The target is a KTSC domain-containing protein from Xanthomonas: MNAPLCIPLIDVESRQIAAIGHDAASQTLAVRFKNWKGEITSLYHYDNVTADDYAALQAAESKGGHFNKVIKADPVRWPYRKVEDRPLSDAA

The starting design is a 72-residue minibinder: NDFANLSPAERARHARIKRILMRIIRIMLRILERIVAFMRRQGASRRAIRRVHRQFNRIGNPILETAEELGP

Modelled complex:
């Protein structure tokens, strides 16, 4: 109930990004970040992310680099909000 | 390809800078571990230790972001 938009995430190879996902109906990009220590941290949602925008991110040689230079760099085009603040617990 | 416009020399320079930034991160990790270990031996509270982690995050996270922006 407290997470009305649940976007499945796929792990990616990046120093900054742990996982990404996309909901085409709402045009929402989900990004799970890592901090400088390698700990999995916050989850963000980005608005107005078309299927073409997401495909470009998925195809990038450096997903963290592409995200920073394209999506993060233009918050007017892709507004965002933090949806989870807590580090991901491995619970193992 | 966001990095296709870099010359071979620019790519090499970026790679060297990234290596330096990642070495700085590794050194910061070792320093943080030693500080926290010392604080624990001195009976420091969990709150005090979390505050030290936050201070290191303020330095380490921008370094990581810069390294990511330099390319693969």
């Amino acid at each position: 109930m407290n997470a009305p938009l649940c976007i499945p995430l796929i792990d990616v190879e990046s120093r900054q990004i742990a996982a990404i996902g996309h909901d085409a109906a709402s045009q929402t990009l989900a990004v799970r970040f890592k901090n400088w220590k390698g700990e999995i941290t916050s989850l963000y949602h980005y608005d107005n992310v078309t299927a073409d925008d997401y495909a470009a991110l998925q195809a990038a040689e450096s997903k963290g680099g592409h995200f920073n230079k394209v999506i993060k760099a233009d918050p007017v085009r892709w507004p965002y909000r933090k949806v989870e603040d807590r580090p991901l617990s491995d619970a193992a | 390809n966001d990095f296709a416009n870099l010359s071979p020399a620019e790519r090499a320079r970026h790679a060297r800078i990234k290596r330096i930034l990642m070495r700085i991160i590794r050194i910061m990790l070792r320093i943080l571990e030693r500080i926290v270990a010392f604080m624990r031996r001195q009976g420091a509270s969990r709150r005090a230790i979390r505050r030290v982690h936050r201070q290191f995050n303020r330095i380490g996270n921008p370094i990581l972001e810069t390294a990511e922006e330099l390319g693969p």

The binder uses two helices to surround Trp36, on a target loop. The second helix continues past target Arg15 and Gln16 to a target helix carrying Gly64, Asn68, Lys69 and Lys72. All structures and effects on binding here are computed, not measured. Mutations are always in the binder, and each variant is built on and compared with the reference, the best design so far.

Problem. Glycine 71, in the binder's tail, grazes target Ser62. Is mutating glycine 71 to alanine harmful or helpful?

Solution. Helpful, by prediction, and this variant becomes the reference. Ala71 has no lasting contact, but binder Arg50 gains a salt bridge with target Asp90, and binder Glu68 and Glu69 gain hydrogen bonds. The benefit is probably indirect.

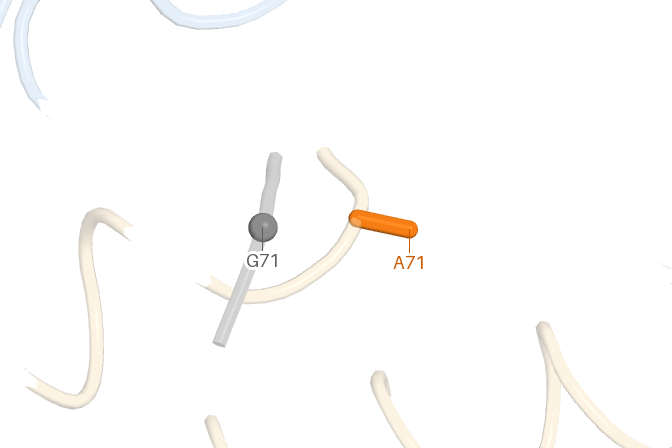
Glycine 71 to alanine, with old side chains gray and new ones orange; target residues, otherwise blue, are too distant to appear. Here and below, any dashes link polar atoms that lie close in one sampled model; the description keeps to bonds found in a majority of the models.

Problem. Lysine 18 brushes target Arg15, and methionine 22 rests against it. How do lysine 18 to tyrosine and methionine 22 to glutamate alter recognition of the target?

Solution. Predicted recognition worsens. Glu22 forms a salt bridge with target Arg15 while Tyr18 stays peripheral, but binder Glu68 and Glu69 lose hydrogen bonds, which may outweigh the new charge pair.

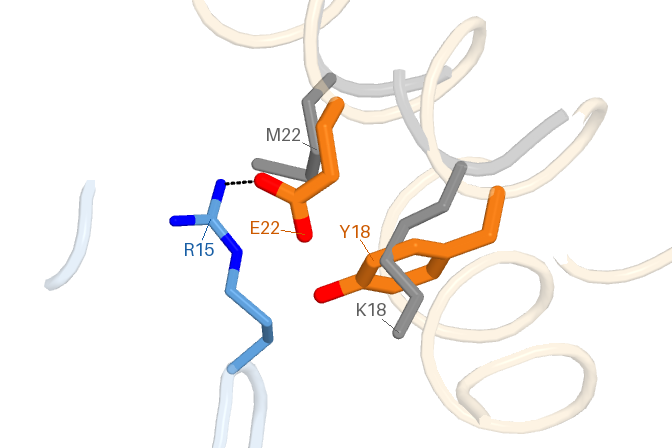
Methionine 22 to glutamate and lysine 18 to tyrosine, beside target Arg15.

Problem. Glutamate 68, on the second helix, hydrogen-bonds to target Ser14 and lies against Arg15, Gln16 and Gly64. Can you tell whether glutamate 68 to alanine improves or worsens binding?

Solution. It worsens predicted binding. Ala68 retains only contact with target Gln16 and a backbone bond to Gly65. A methyl group seems unable to fill this polar niche.

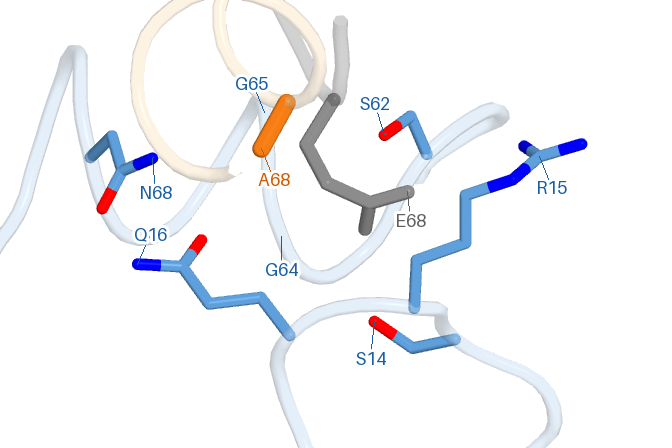
Glutamate 68 to alanine, among target Ser14, Arg15, Gln16 and Gly64.

Problem. Aspartate 2 has no steady partner, while glutamate 68 occupies that niche. Does mutating aspartate 2 to threonine and glutamate 68 to leucine favour binding or disfavour it?

Solution. It strongly disfavours computed binding. Thr2 reaches target Lys69, and Leu68 touches target Arg15 and Gln16 without glutamate's hydrogen bonds. Nonpolar bulk probably suits the niche poorly, though neither mutation is tested alone.

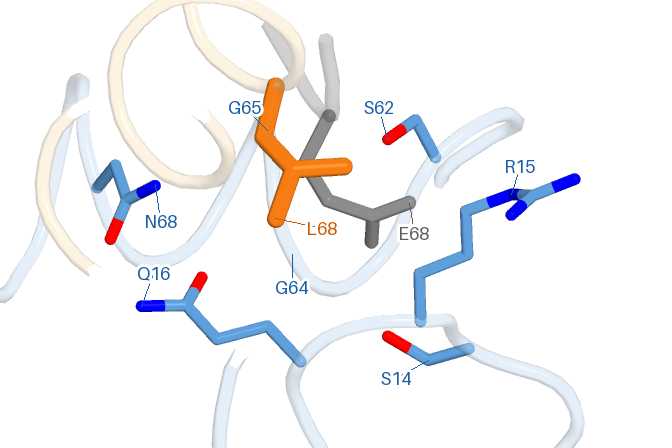
Glutamate 68 to leucine, near target Ser14, Arg15 and Gln16.

Problem. Lysine 18 skims target Arg15, isoleucine 25 leans on target Trp36, and glutamate 69 hydrogen-bonds to target Asn68 and Lys69. Is combining lysine 18 to arginine, isoleucine 25 to leucine and glutamate 69 to asparagine harmful or helpful?

Solution. Neither, the prediction suggests, so the reference stays. Arg18 finds no steady partner, while Leu25 and Asn69 preserve the packing and hydrogen bonds just described, perhaps explaining the tie.

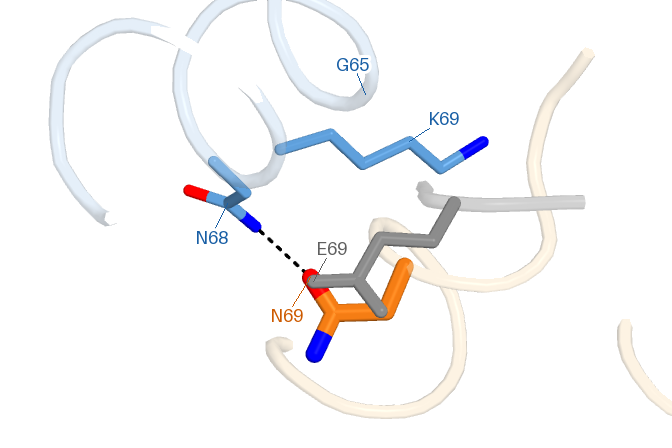
Glutamate 69 to asparagine, with target Gly65, Asn68 and Lys69.

Problem. Arginine 50 and glutamate 65 form salt bridges with target Asp90 and Lys72, respectively, and asparagine 57 hydrogen-bonds to target Trp36. How do arginine 50 to glutamate, asparagine 57 to serine and glutamate 65 to glutamine alter recognition?

Solution. Modelled recognition worsens. Ser57 keeps the hydrogen bond and Gln65 touches target Asn68, but both salt bridges disappear, a plausible cause.

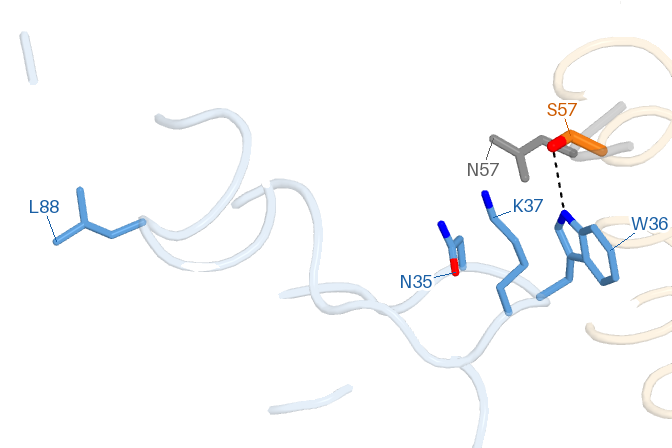
Asparagine 57 to serine, near target Trp36 and Lys37.

Problem. Phenylalanine 3 grazes target Glu61, Ser62 and Lys69, while leucine 64 nestles among target Arg15, Gln16 and Trp36. Can you tell whether phenylalanine 3 to tyrosine with leucine 64 to lysine improves or worsens binding?

Solution. It greatly worsens predicted binding. The binder cannot be placed reliably, so contacts offer no explanation. A positive charge beside target Arg15 could be costly, but either mutation may be responsible.

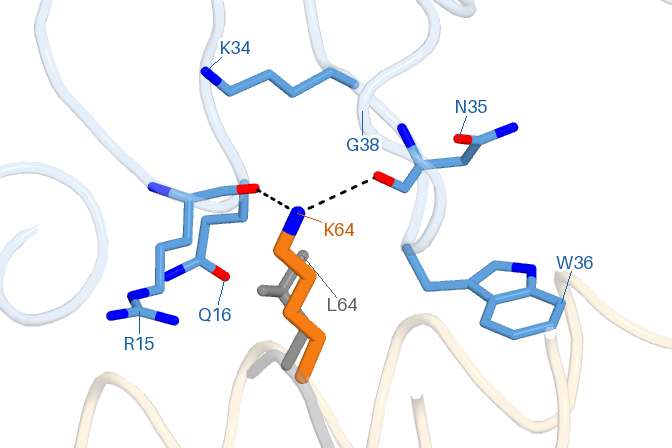
Leucine 64 to lysine, among target Arg15, Gln16 and Trp36.

Problem. With those same neighbours, does leucine 64 to tyrosine alone favour binding or disfavour it?

Solution. It sharply disfavours modelled binding. Tyr64 still touches target Arg15 and Trp36 and adds a hydrogen bond to the latter's backbone, but loses Gln16. Leucine's compact shape seems to matter more than an extra bond.

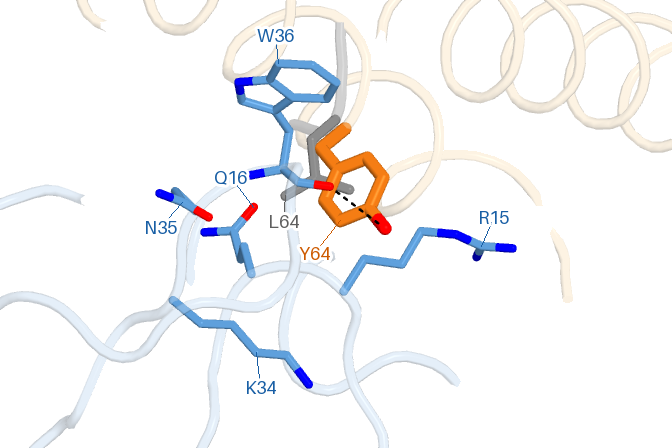
Leucine 64 to tyrosine, among target Arg15, Gln16 and Trp36.

Problem. Isoleucine 25 presses on target Trp36, and asparagine 57 hydrogen-bonds to it. Is isoleucine 25 to leucine with asparagine 57 to aspartate harmful or helpful?

Solution. Helpful, as computed, and both enter the reference. Leu25 keeps the packing, while Asp57 keeps the hydrogen bond and adds a salt bridge with target Lys37. Adding complementary charge without changing shape is a likely reason, although the mutations are not separated.

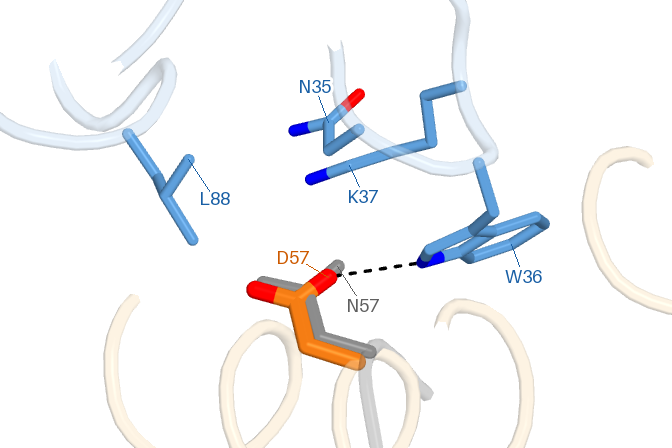
Asparagine 57 to aspartate, near target Trp36 and Lys37.

Problem. Phenylalanine 3 now rests on target Glu61, and leucine 25 on target Trp36. How do phenylalanine 3 to tyrosine and leucine 25 to phenylalanine alter recognition?

Solution. Predicted recognition worsens greatly, leaving no trustworthy arrangement to inspect. Phe25 might crowd target Trp36, but Tyr3 appears in both variants that cannot be placed and is also suspect.

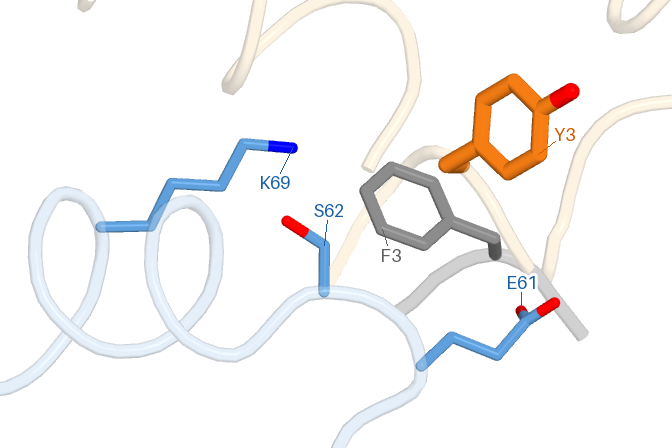
Phenylalanine 3 to tyrosine, with the variant laid onto the earlier pose near target Glu61, Ser62 and Lys69.

Problem. Methionine 28 touches target Trp36, arginine 40 hydrogen-bonds to the backbone of target Ala92, and histidine 53 to target Lys37. Can you tell whether methionine 28 to tryptophan, arginine 40 to methionine and histidine 53 to tyrosine improve or worsen binding?

Solution. Neither; the prediction looks neutral, and the reference stands. Trp28 maintains the packing while both hydrogen bonds vanish, so they may be dispensable, or the larger ring may compensate.

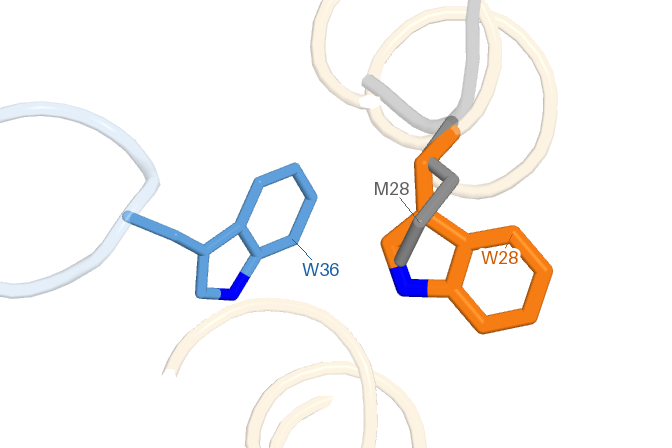
Methionine 28 to tryptophan, beside target Trp36.

Problem. Methionine 28 lies against target Trp36, whose backbone hydrogen-bonds with asparagine 61. Does methionine 28 to isoleucine with asparagine 61 to tryptophan favour binding or disfavour it?

Solution. It heavily disfavours predicted binding. Both new residues touch target Trp36, but the backbone bond goes, as does binder Asp57's salt bridge. The bulky Trp61 may disturb the fit against this loop, though Ile28 could contribute.

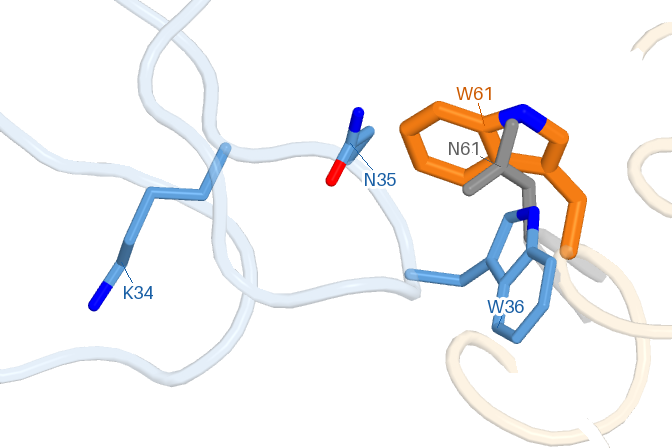
Asparagine 61 to tryptophan, with target Lys34, Asn35 and Trp36.

Problem. Lysine 18 and alanine 71 lack steady contacts, while glutamate 69 meets target Asn68 and Lys69. Is combining lysine 18 to arginine, glutamate 69 to asparagine and alanine 71 to glycine harmful or helpful?

Solution. Helpful, by prediction, and all three join the reference. Arg18 lies against target Arg15 despite their like charges, Asn69 hydrogen-bonds to target Asn68, and Gly71's backbone bonds to target Arg15. Two mutations come from a neutral variant and the third reverses an earlier gain, so their value probably depends on context.

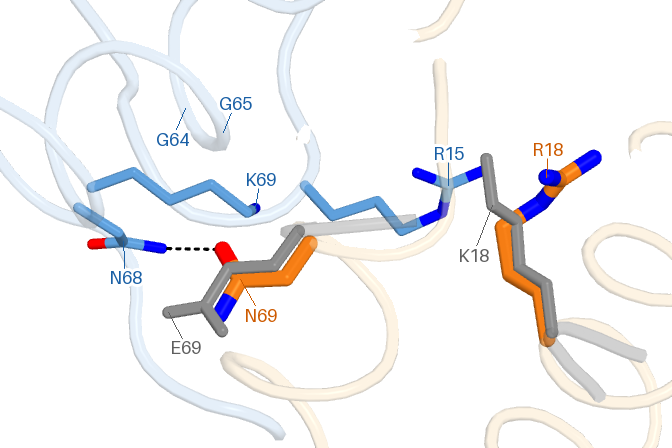
Glutamate 69 to asparagine and lysine 18 to arginine, with target Arg15, Asn68 and Lys69.

Problem. Histidine 53 hydrogen-bonds to target Lys37, and aspartate 57 engages target Trp36 and Lys37. How do histidine 53 to asparagine and aspartate 57 to glutamate alter recognition?

Solution. Computed recognition is essentially unchanged, and the reference is kept. Asn53 preserves the hydrogen bond, while Glu57 merely rests on target Trp36. The contacts do not explain why losing aspartate's bonds costs so little.

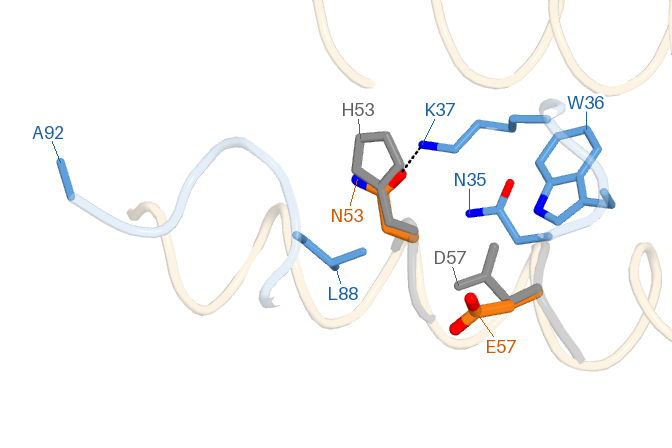
Histidine 53 to asparagine and aspartate 57 to glutamate, near target Trp36 and Lys37.

Problem. Alanine 4 brushes target Glu61, and arginine 50 pairs with target Asp90. Can you tell whether alanine 4 to glycine with arginine 50 to tryptophan improves or worsens binding?

Solution. Neither; predicted binding is similar, and the mutations are dropped. Both new residues lack steady partners, suggesting that this salt bridge contributes little.

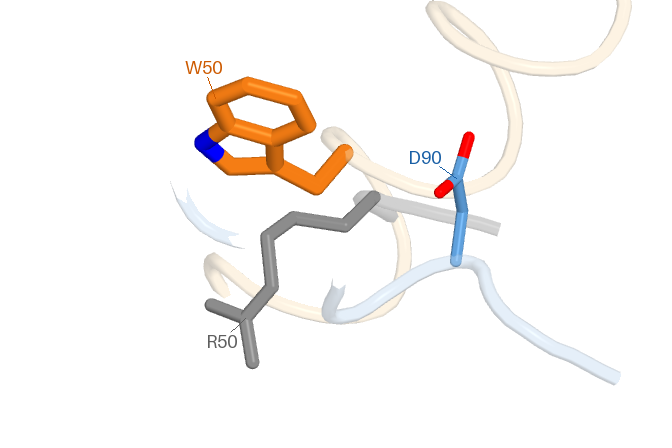
Arginine 50 to tryptophan, near target Asp90.

Problem. Glutamate 68 now has a salt bridge with target Arg15, plus hydrogen bonds to that residue's backbone and to target Ser14. Does glutamate 68 to tryptophan favour binding or disfavour it?

Solution. It strongly disfavours modelled binding. The binder shifts, and Trp68 hydrogen-bonds to target Gln16 and Asn68 and reaches target Phe33, Phe67 and Lys72. The ring presumably cannot fit glutamate's niche or replace its charge.

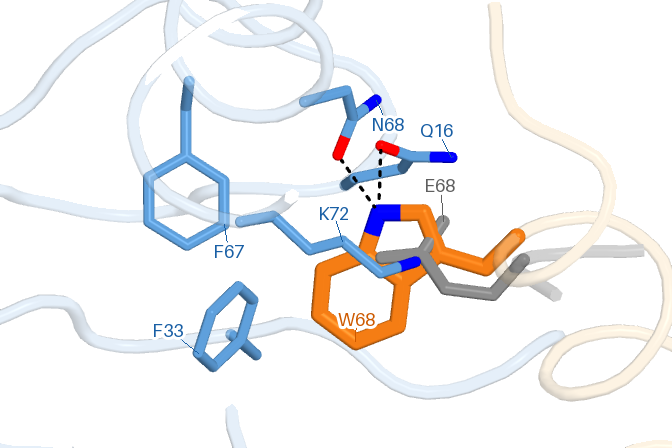
Glutamate 68 to tryptophan, with the old binder laid onto the new pose near target Gln16, Phe33, Phe67 and Asn68.

Problem. Asparagine 1 skims target Lys69, methionine 22 touches target Arg15, and proline 72 meets target Arg15, Glu61 and Ser62. Is combining asparagine 1 to histidine, methionine 22 to arginine and proline 72 to glutamine harmful or helpful?

Solution. Harmful, as computed. His1 has no steady partner, Arg22 brings positive charge beside target Arg15, and Gln72 retains only target Glu61. Repulsion and a looser tail could both contribute.

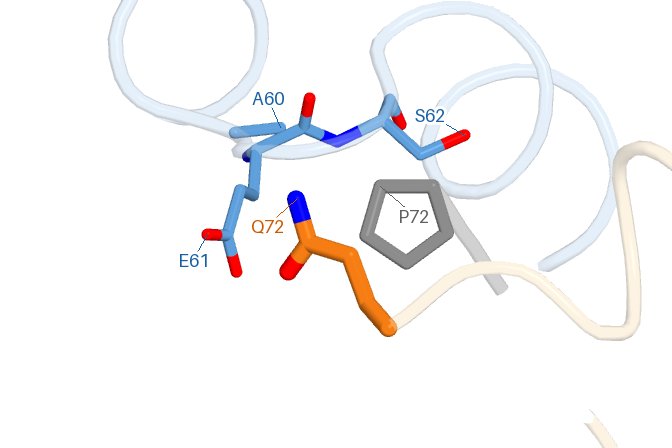
Proline 72 to glutamine, with the old binder laid onto the new pose near target Glu61 and Ser62.

Problem. Asparagine 69 hydrogen-bonds to target Asn68 and also contacts target Lys69. How does asparagine 69 to tyrosine alter recognition?

Solution. Predicted recognition worsens greatly. Tyr69 holds target Lys69 but loses Asn68, and binder Arg18, Glu68 and Gly71 each lose an interaction with target Arg15. The large ring probably unsettles this end of the interface.

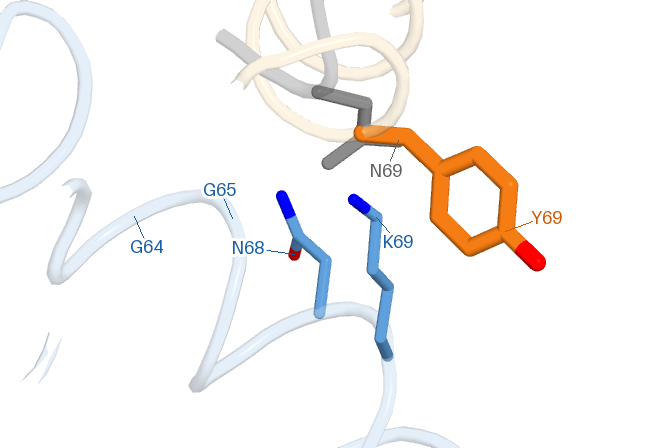
Asparagine 69 to tyrosine, with target Gly65, Asn68 and Lys69.

The best design, predicted to bind far better than the start, carries lysine 18 to arginine, isoleucine 25 to leucine, asparagine 57 to aspartate and glutamate 69 to asparagine, with glycine 71 restored: NDFANLSPAERARHARIRRILMRILRIMLRILERIVAFMRRQGASRRAIRRVHRQFDRIGNPILETAENLGP

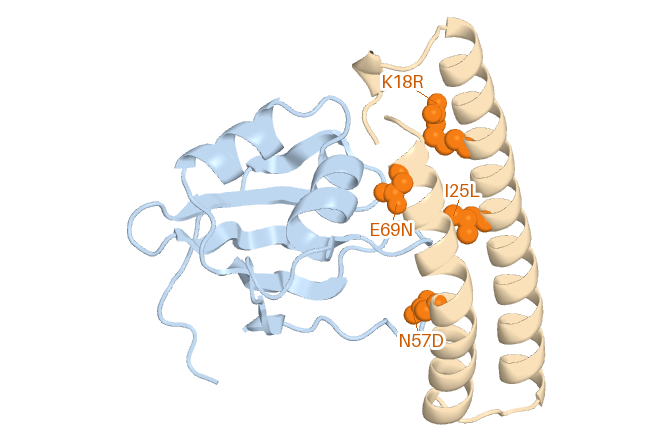
The final complex, with the target pale blue, the binder pale orange and side chains differing from the start as orange spheres.

The predictions favour a nonpolar cradle for target Trp36, built from binder Leu25, Met28, Leu29, Leu32, Phe56 and the compact Leu64. Beside it they favour short polar side chains, with binder Asp57 pairing with target Lys37 and binder Asn61 holding the loop's backbone. Further along, they favour glutamate at binder position 68, facing target Ser14 and Arg15, and a modest hydrogen-bonding residue at 69, facing target Asn68. Binder positions 50 and 53 appear more tolerant.

The clearest things to avoid are aromatic rings at binder positions 64, 68 and 69, and loss of Glu68. Evidence from combined mutations also cautions against binder Tyr3, Phe25 and Trp61, and against charge at 22 or 64. A new contact seems worth having chiefly when the existing network around target Arg15 and Trp36 survives it.